Interviewer: The target is a bacterial YtkA-like domain-containing protein: MILTGAFLAEDARTVNSKLDVSGGVLSRFVLGPNRAARFVLVVLTRADGEDSDRRVDVKIVPPTLGEPLRMSFEAPEAAVGEYPGFAFFDIGVTLPVDGRWVVEVTGGGETLSLPLAVSSWEAPPPAAFA

The starting minibinder is: NEELEYESYEAIIIVSEETMEKIRKEIREKLPGFGVNTMELRKLPDGRIEYHINVQSFDYLKKKERKKYKKQIKKIIKKYQ

This is the structural model for those sequences.
Amino acid sequence: MILTGAFLAEDARTVNSKLDVSGGVLSRFVLGPNRAARFVLVVLTRADGEDSDRRVDVKIVPPTLGEPLRMSFEAPEAAVGEYPGFAFFDIGVTLPVDGRWVVEVTGGGETLSLPLAVSSWEAPPPAAFA
Amino acid sequence: NEELEYESYEAIIIVSEETMEKIRKEIREKLPGFGVNTMELRKLPDGRIEYHINVQSFDYLKKKERKKYKKQIKKIIKKYQ
């Protein structure tokens, strides 16, 4: 399997054997107080004749010196057919700091880097008399 | 039988990275229609890792098939714990 592209989106699905994407390309995320993020990683693929490995490894690298978040997915066999393919994976994580995160996607010996700018949603202050 | 759905087995398990790779290998060999998705939740002091694991079918399955495969997935994972 060879990764020919990757991007983040808010949602993805297969419709009539085609990729249907909502909220892509996602490069910015505004988090609520629980700092939970849900998004979709879309990968574009093609067959690598002899290589049957369909593993997609993901590191979500913080803007600070903290540990990356590590995930691993397996693309379906249909994603690496005779013609260009795709797969998508749901990602749910907590992103504890604001800043420029990087989503590193590794598959088939290739690594792609996707920027993700994270900021906080702050509740409006309580209504004050003044 | 009336509705096709993916089979999706989710659990939190605490195993070494080496053991997780054994789980992946056995599922790939015995259940080739399934993929193993993982997220590392935290690393324990003894070197084991707390994983969220999701063993998911690549295709929609009938209810009878989903029940059968769920049982096999549980058995495989239990073997390594």
């Amino acid at each position: 399997m060879i990764l020919t592209g990757a991007f983040l989106a808010e949602d993805a699905r297969t419709v009539n054997s085609k990729l249907d994407v909502s909220g892509g390309v996602l490069s910015r995320f505004v988090l609520g107080p629980n700092r939970a993020a849900r998004f979709v990683l879309v990968v574009l693929t093609r067959a690598d004749g002899e290589d049957s490995d369909r593993r997609v490894d993901v590191k979500i690298v913080p803007p600070t010196l903290g540990e990356p978040l590590r995930m691993s997915f397996e693309a379906p066999e249909a994603a690496v057919g005779e013609y260009p393919g795709f797969a998508f994976f749901d990602i749910g994580v907590t992103l504890p700091v604001d800043g420029r995160w990087v989503v590193e996607v590794t598959g088939g010996g290739e690594t792609l880097s996707l920027p993700l700018a994270v900021s906080s949603w702050e509740a409006p202050p309580p209504a004050a008399f003044a | 039988n009336e509705e096709l759905e993916y089979e999706s087995y989710e659990a939190i398990i605490i195993v070494s990275e080496e053991t997780m790779e054994k789980i992946r290998k056995e599922i790939r060999e015995k259940l080739p229609g399934f993929g193993v998705n993982t997220m590392e939740l935290r690393k324990l002091p003894d070197g084991r890792i707390e994983y969220h694991i999701n063993v998911q079918s690549f295709d929609y399955l009938k209810k009878k098939e989903r029940k059968k495969y769920k049982k096999q997935i549980k058995k495989i994972i239990k073997k390594y714990q």

Designer: Every structure and effect here comes from computer prediction, and none from lab measurement.

Interviewer: The first candidate swaps binder Tyr60 to Leu, in a loop, and Tyr69 to Lys, in helix 2. Neither tyrosine steadily touches the target. Does it bind more tightly or more loosely than the starting design, our reference?

Designer: Far more loosely, in the prediction, with no reliable placement on the target. Contacts don't explain this, though either tyrosine might support the binder's fold.

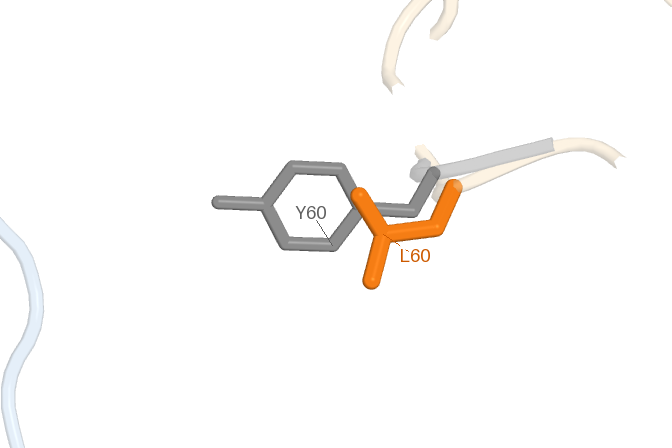
Tyr60 to Leu on the reference pose, with old side chains gray, new ones orange and target residues blue, though none is close enough to appear here. Here and below, any dashes link polar atoms that lie close in one sampled model; some don't hold up in repeat predictions, and the text doesn't count them.

Interviewer: Binder Glu21, in helix 1, forms a salt bridge with target Arg55. Thr38, in strand 2, shares a backbone hydrogen bond with target Ser72. Weaker or stronger with Glu21 to Ala and Thr38 to Val?

Designer: Predicted weaker, with an uncertain pose. Alanine cannot make the salt bridge, and valine lacks threonine's hydroxyl, so either swap could be responsible.

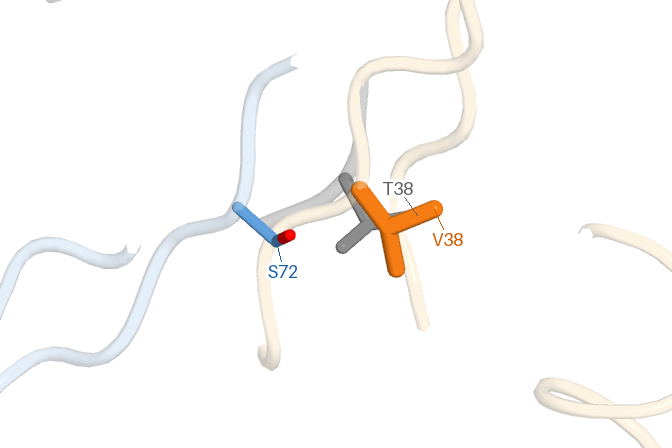
Thr38 to Val on the reference pose, beside target Ser72.

Interviewer: In binder strand 2, Asn37 rests against target Phe73 and hydrogen-bonds to the backbone of Glu74, while Met39 lies against target Met71. Which way do Asn37 to Lys and Met39 to Gln push binding?

Designer: Sharply downward in the model, leaving no dependable pose. Putting a charge and a polar amide against two hydrophobic side chains is probably costly.

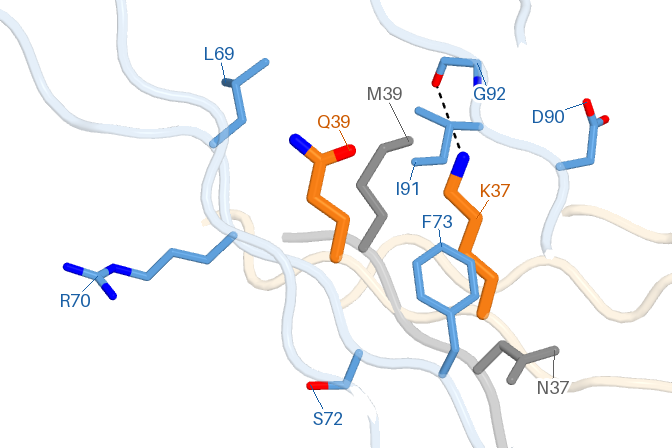
Asn37 to Lys and Met39 to Gln, with target residues including Arg70, Ser72 and Phe73.

Interviewer: Binder Arg24, in helix 1, sits near the like charge of target Arg55. Is a candidate with Arg24 to Lys and Asn37 to Ile tighter or looser?

Designer: Predicted much looser, and its position is unclear. Lysine keeps the charge, while isoleucine cannot offer a side-chain hydrogen bond to target Glu74, which may matter.

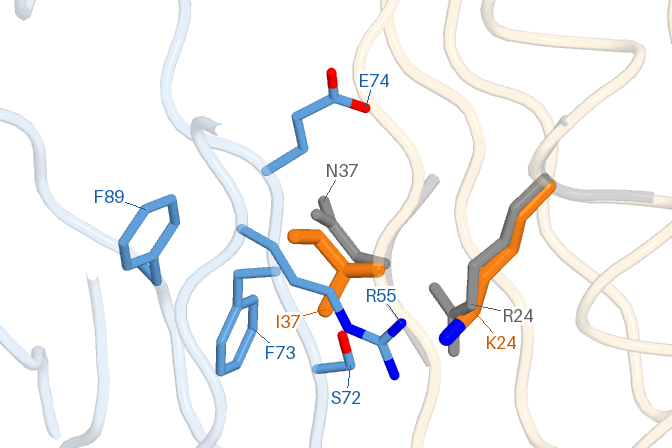
Asn37 to Ile and Arg24 to Lys on the reference pose, near target Arg55, Phe73 and Glu74.

Interviewer: What about Arg24 to Glu, near target Arg55, with Thr38 to Val, opposite target Ser72? More tightly bound or more loosely?

Designer: Far more loosely, the model says, without a trustworthy pose. Glutamate could in principle attract Arg55, but any benefit is lost in this pairing. The valine prevents a clean test.

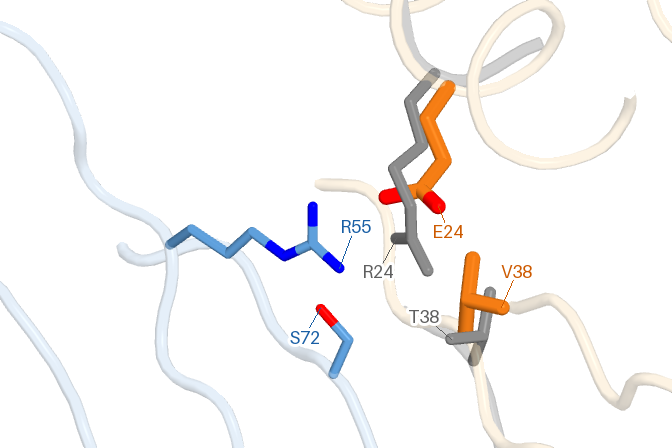
Arg24 to Glu and Thr38 to Val on the reference pose, with target Arg55 and Ser72.

Interviewer: Binder Glu40, in strand 2, pairs backbones with target Arg70 and leans against it. Weaker or stronger with Glu40 to Lys, plus Met39 to Phe beside target Met71?

Designer: Much weaker by prediction, and no clear pose emerges. Lysine may repel Arg70, and a rigid ring may fit less well than flexible methionine.

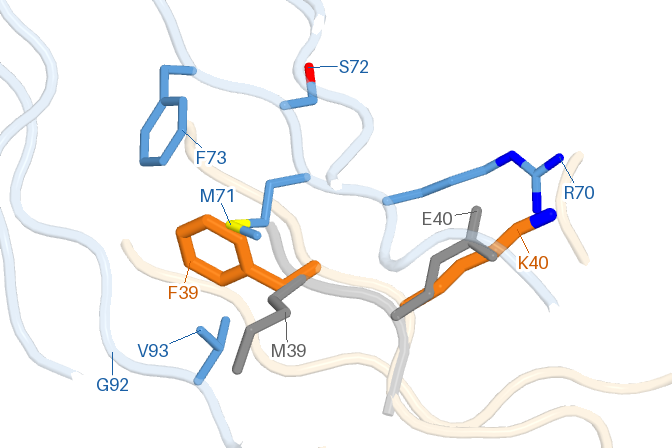
Met39 to Phe and Glu40 to Lys on the reference pose, near target Arg70, Met71 and Phe73.

Interviewer: Binder Val36, also in strand 2, only grazes target Ser72, Phe73 and Glu74. Where does binding go with Val36 to Ile and Glu40 to Trp?

Designer: The prediction falls steeply, and the placement is unreliable. Isoleucine adds little bulk, so I suspect the large, uncharged tryptophan beside target Arg70, though neither swap is isolated.

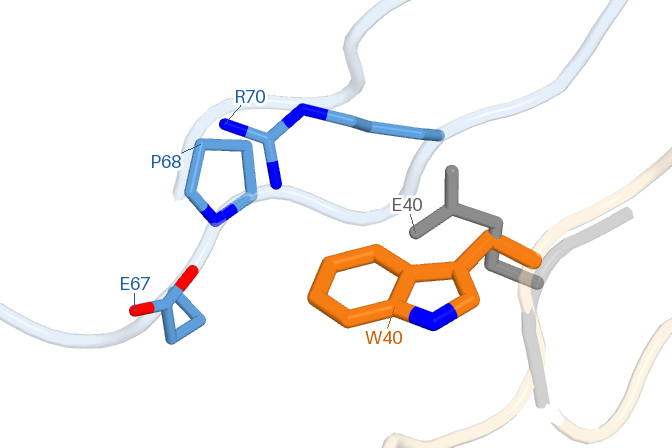
Glu40 to Trp on the reference pose, with target Glu67, Pro68 and Arg70.

Interviewer: Take Met39 to Tyr with Glu40 to Lys, opposite target Met71 and Arg70. Tighter or looser than the reference?

Designer: Far looser as modelled, with no settled pose. This resembles the phenylalanine candidate, but both carry Lys40, so we cannot tell whether a ring alone is tolerated.

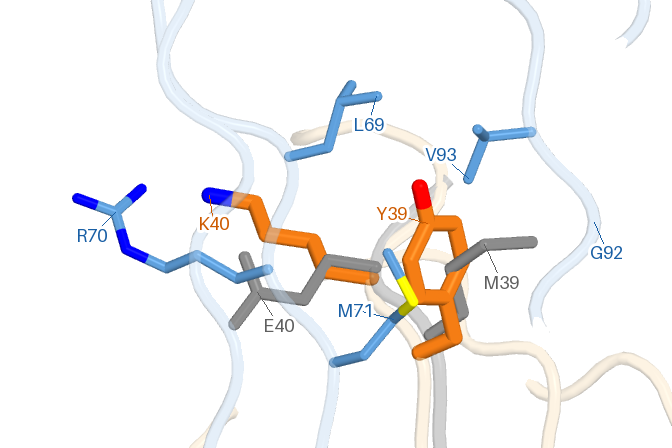
Met39 to Tyr and Glu40 to Lys on the reference pose, near target Arg70 and Met71.

Interviewer: Binder Phe58, in a loop, lies against the target's loop residues Ala75 and Pro76. Does Phe58 to Leu with Val36 to Thr bind more tightly or more loosely?

Designer: More loosely in the prediction, and the pose is doubtful. Aromatic rings often stack well on proline, which leucine may not reproduce. The more polar threonine could also contribute.

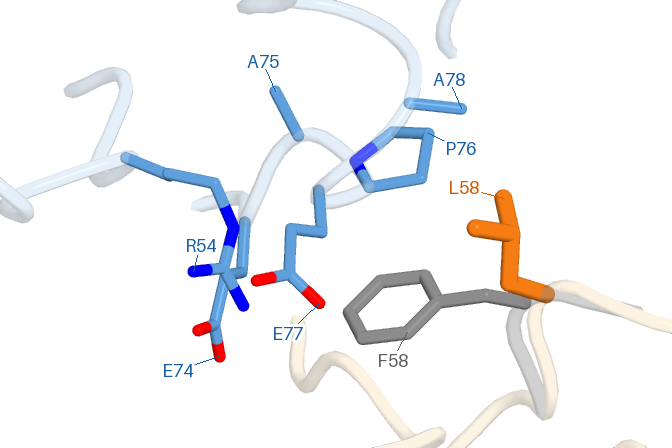
Phe58 to Leu on the reference pose, with target residues including Ala75 and Pro76.

Interviewer: Weaker or stronger with Thr38 to Ile and Glu40 to Lys, where the binder pairs with target Ser72 and Arg70?

Designer: Predicted far weaker, with no convincing placement. Both residues can still make backbone hydrogen bonds, which points to the side chains, perhaps again the positive charge facing Arg70.

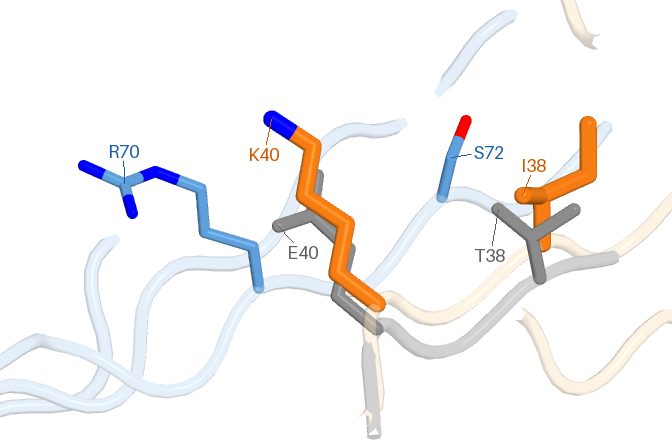
Thr38 to Ile and Glu40 to Lys on the reference pose, beside target Arg70 and Ser72.

Interviewer: Binder Phe34, in strand 2, just brushes target Glu74. In which direction do Phe34 to Ala and Glu40 to Arg move binding?

Designer: Downward in the model, with the pose unresolved. Arginine may repel target Arg70, and removing the ring could loosen the binder's own packing.

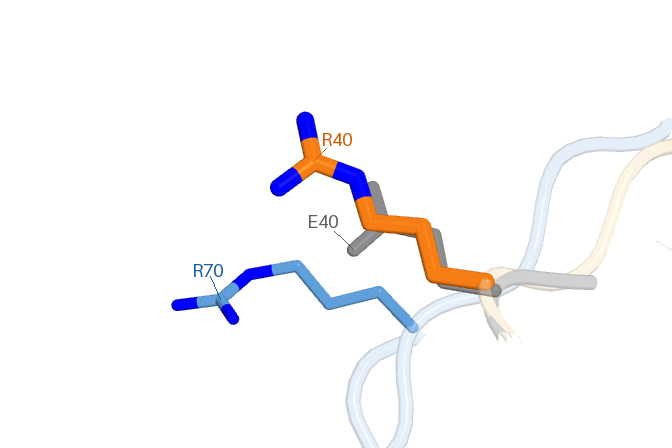
Glu40 to Arg on the reference pose, next to target Arg70.

Interviewer: Combine Met39 to Phe, at target Met71, with Phe58 to Leu, at target Ala75 and Pro76. Tighter or looser?

Designer: Much looser, computationally, and the binder has no firm position. Glu40 is intact here, so disturbing these two hydrophobic contacts appears to be enough.

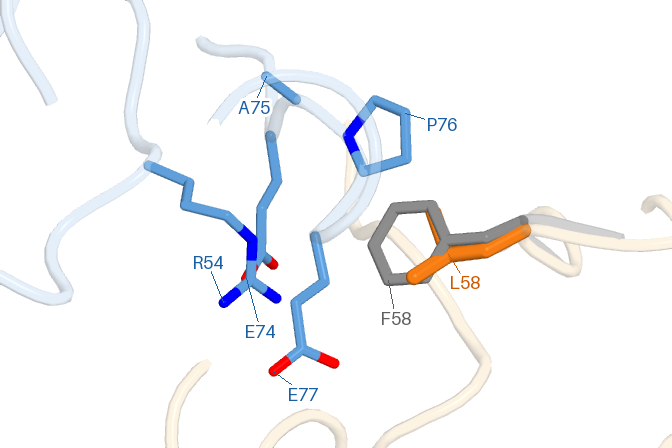
Phe58 to Leu on the reference pose, near target Glu74, Ala75 and Pro76.

Interviewer: And Arg24 to Leu, near target Arg55, with Phe34 to Ala, near target Glu74? More tightly or more loosely?

Designer: Far more loosely, by prediction, without a credible pose. Removing the like charge brings no net gain. Arg24 may have a role beyond charge, or Phe34 may support the fold.

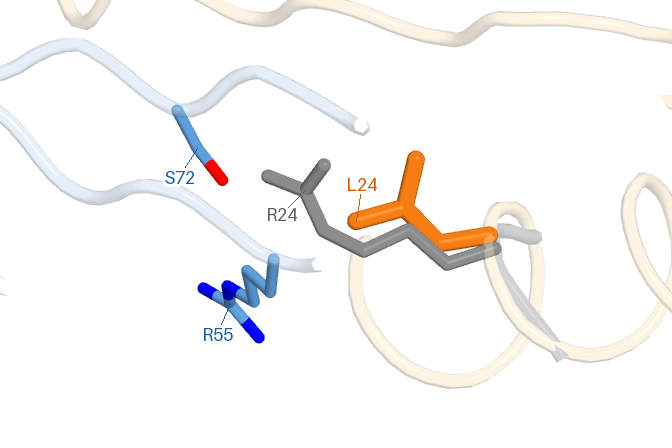
Arg24 to Leu on the reference pose, with target Arg55 and Ser72.

Interviewer: Binder Glu5, in a loop, has no steady target contact. Arg28, in helix 1, is near the like charge of target Arg54. Weaker or stronger with Glu5 to Ala and Arg28 to Lys?

Designer: Predicted much stronger, so this becomes the reference. The pose shifts, and Lys28 hydrogen-bonds to the backbone of Ser52 in a target loop, while Ala5 makes no lasting contact. Lysine's smaller tip may suit that loop, but the swaps come together, so neither earns the credit alone.

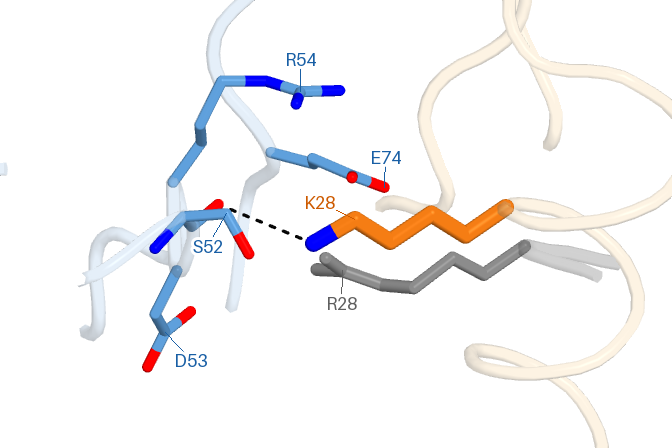
Arg28 to Lys, with target Ser52, Asp53, Arg54 and Glu74.

Interviewer: Binder Arg24 now also presses against target Arg55, while Val36 still skims target Ser72 to Glu74. Which way do Arg24 to Gln and Val36 to Tyr push binding?

Designer: Far downward in the prediction, with no reliable pose. Shorter glutamine may lose the packing that arginines can make despite their charges, and tyrosine may crowd the paired strands.

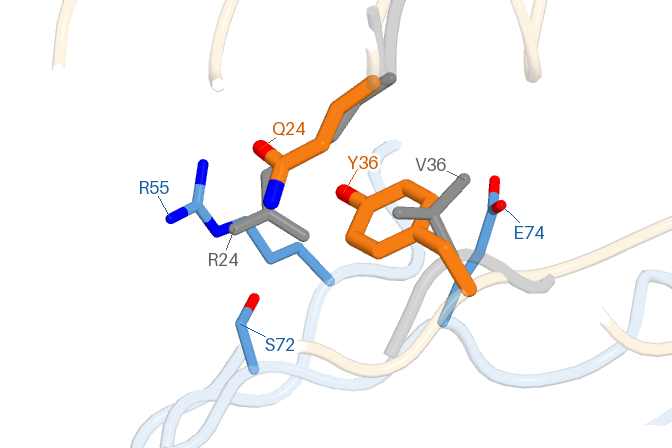
Val36 to Tyr and Arg24 to Gln, with target Arg55, Ser72 and Glu74.

Interviewer: Binder loop residues Tyr6 and Tyr60 have no steady target contacts. Is Tyr6 to Lys with Tyr60 to Leu tighter or looser?

Designer: Predicted tighter, and both swaps join the reference. Neither new residue steadily touches the target, so contacts offer no explanation. Leu60 also appeared in the first candidate, so its effect may depend on the surrounding sequence, or Lys69 may have caused that loss.

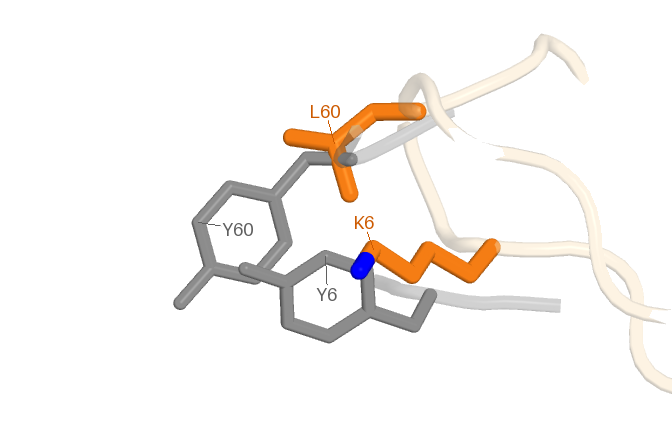
Tyr6 to Lys and Tyr60 to Leu, with no target residue close enough to be drawn.

Interviewer: Binder Phe58 now covers target Glu74, Ala75 and Pro76, and Glu40 still pairs with target Arg70. Do Glu40 to Gln and Phe58 to Ala make it bind more tightly or more loosely?

Designer: More loosely, as modelled. Gln40 keeps both the backbone bond and the packing with Arg70, whereas Ala58 loses its hold on the target. The missing ring is the likelier cause, though the lost negative charge may count too.

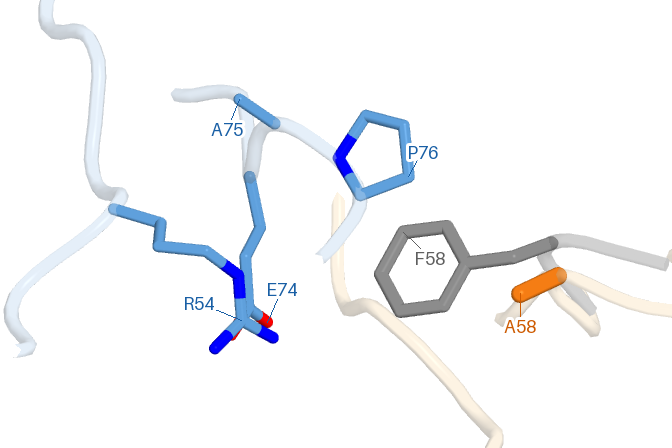
Phe58 to Ala, with target Arg54, Glu74, Ala75 and Pro76.

Interviewer: Weaker or stronger with Arg24 to Lys, against target Arg55, and Asn37 to Gln, at target Phe73 and Glu74?

Designer: Predicted far weaker, with an uncertain placement. Both swaps are conservative, so shape probably matters. Glutamine may overreach asparagine's hydrogen bond, and lysine lacks arginine's flat end for packing.

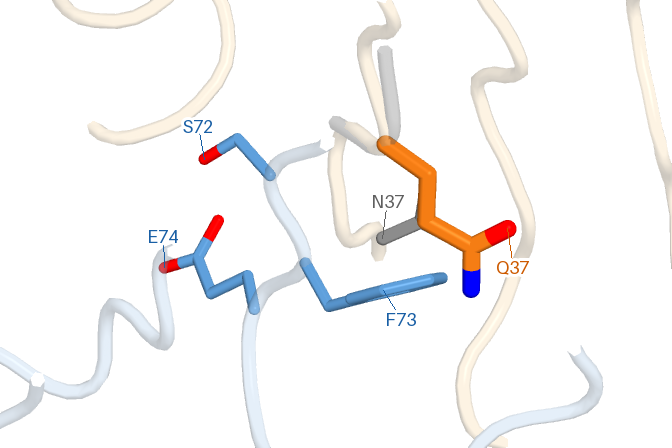
Asn37 to Gln on the reference pose, beside target Ser72, Phe73 and Glu74.

Interviewer: Which design comes out best overall?

Designer: The one carrying Glu5 to Ala, Tyr6 to Lys, Arg28 to Lys and Tyr60 to Leu: NEELAKESYEAIIIVSEETMEKIRKEIKEKLPGFGVNTMELRKLPDGRIEYHINVQSFDLLKKKERKKYKKQIKKIIKKYQ

It is predicted to bind far better than the start, with a confidently modelled interface. Here Lys28 lies near target Arg54, and its bond to target Ser52 does not persist.

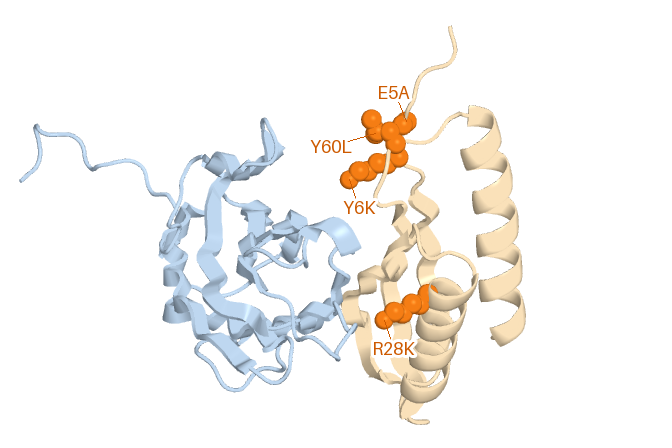
The final complex, with the target pale blue, the binder pale orange and side chains that differ from the start as orange spheres.

Interviewer: What does this target want from a binder?

Designer: The predictions favor a strand paired with the target's Arg70 to Glu74 stretch. On the binder, that means a short amide, Asn37, at Phe73 and Glu74; Thr38 bonded to the backbone of Ser72; flexible, hydrophobic Met39 against Met71; and acidic Glu40 beside Arg70. Around that strand, they favor an aromatic Phe58 over target Ala75 and Pro76, Glu21 and Arg24 at target Arg55, and Lys28 near target Arg54.

Every swap comes with a partner, so these preferences are inferences. The predictions argue against positive charge or a bulky ring at binder position 40, replacing Asn37 or Met39, shrinking Phe58, and removing Arg24 merely because it faces another arginine.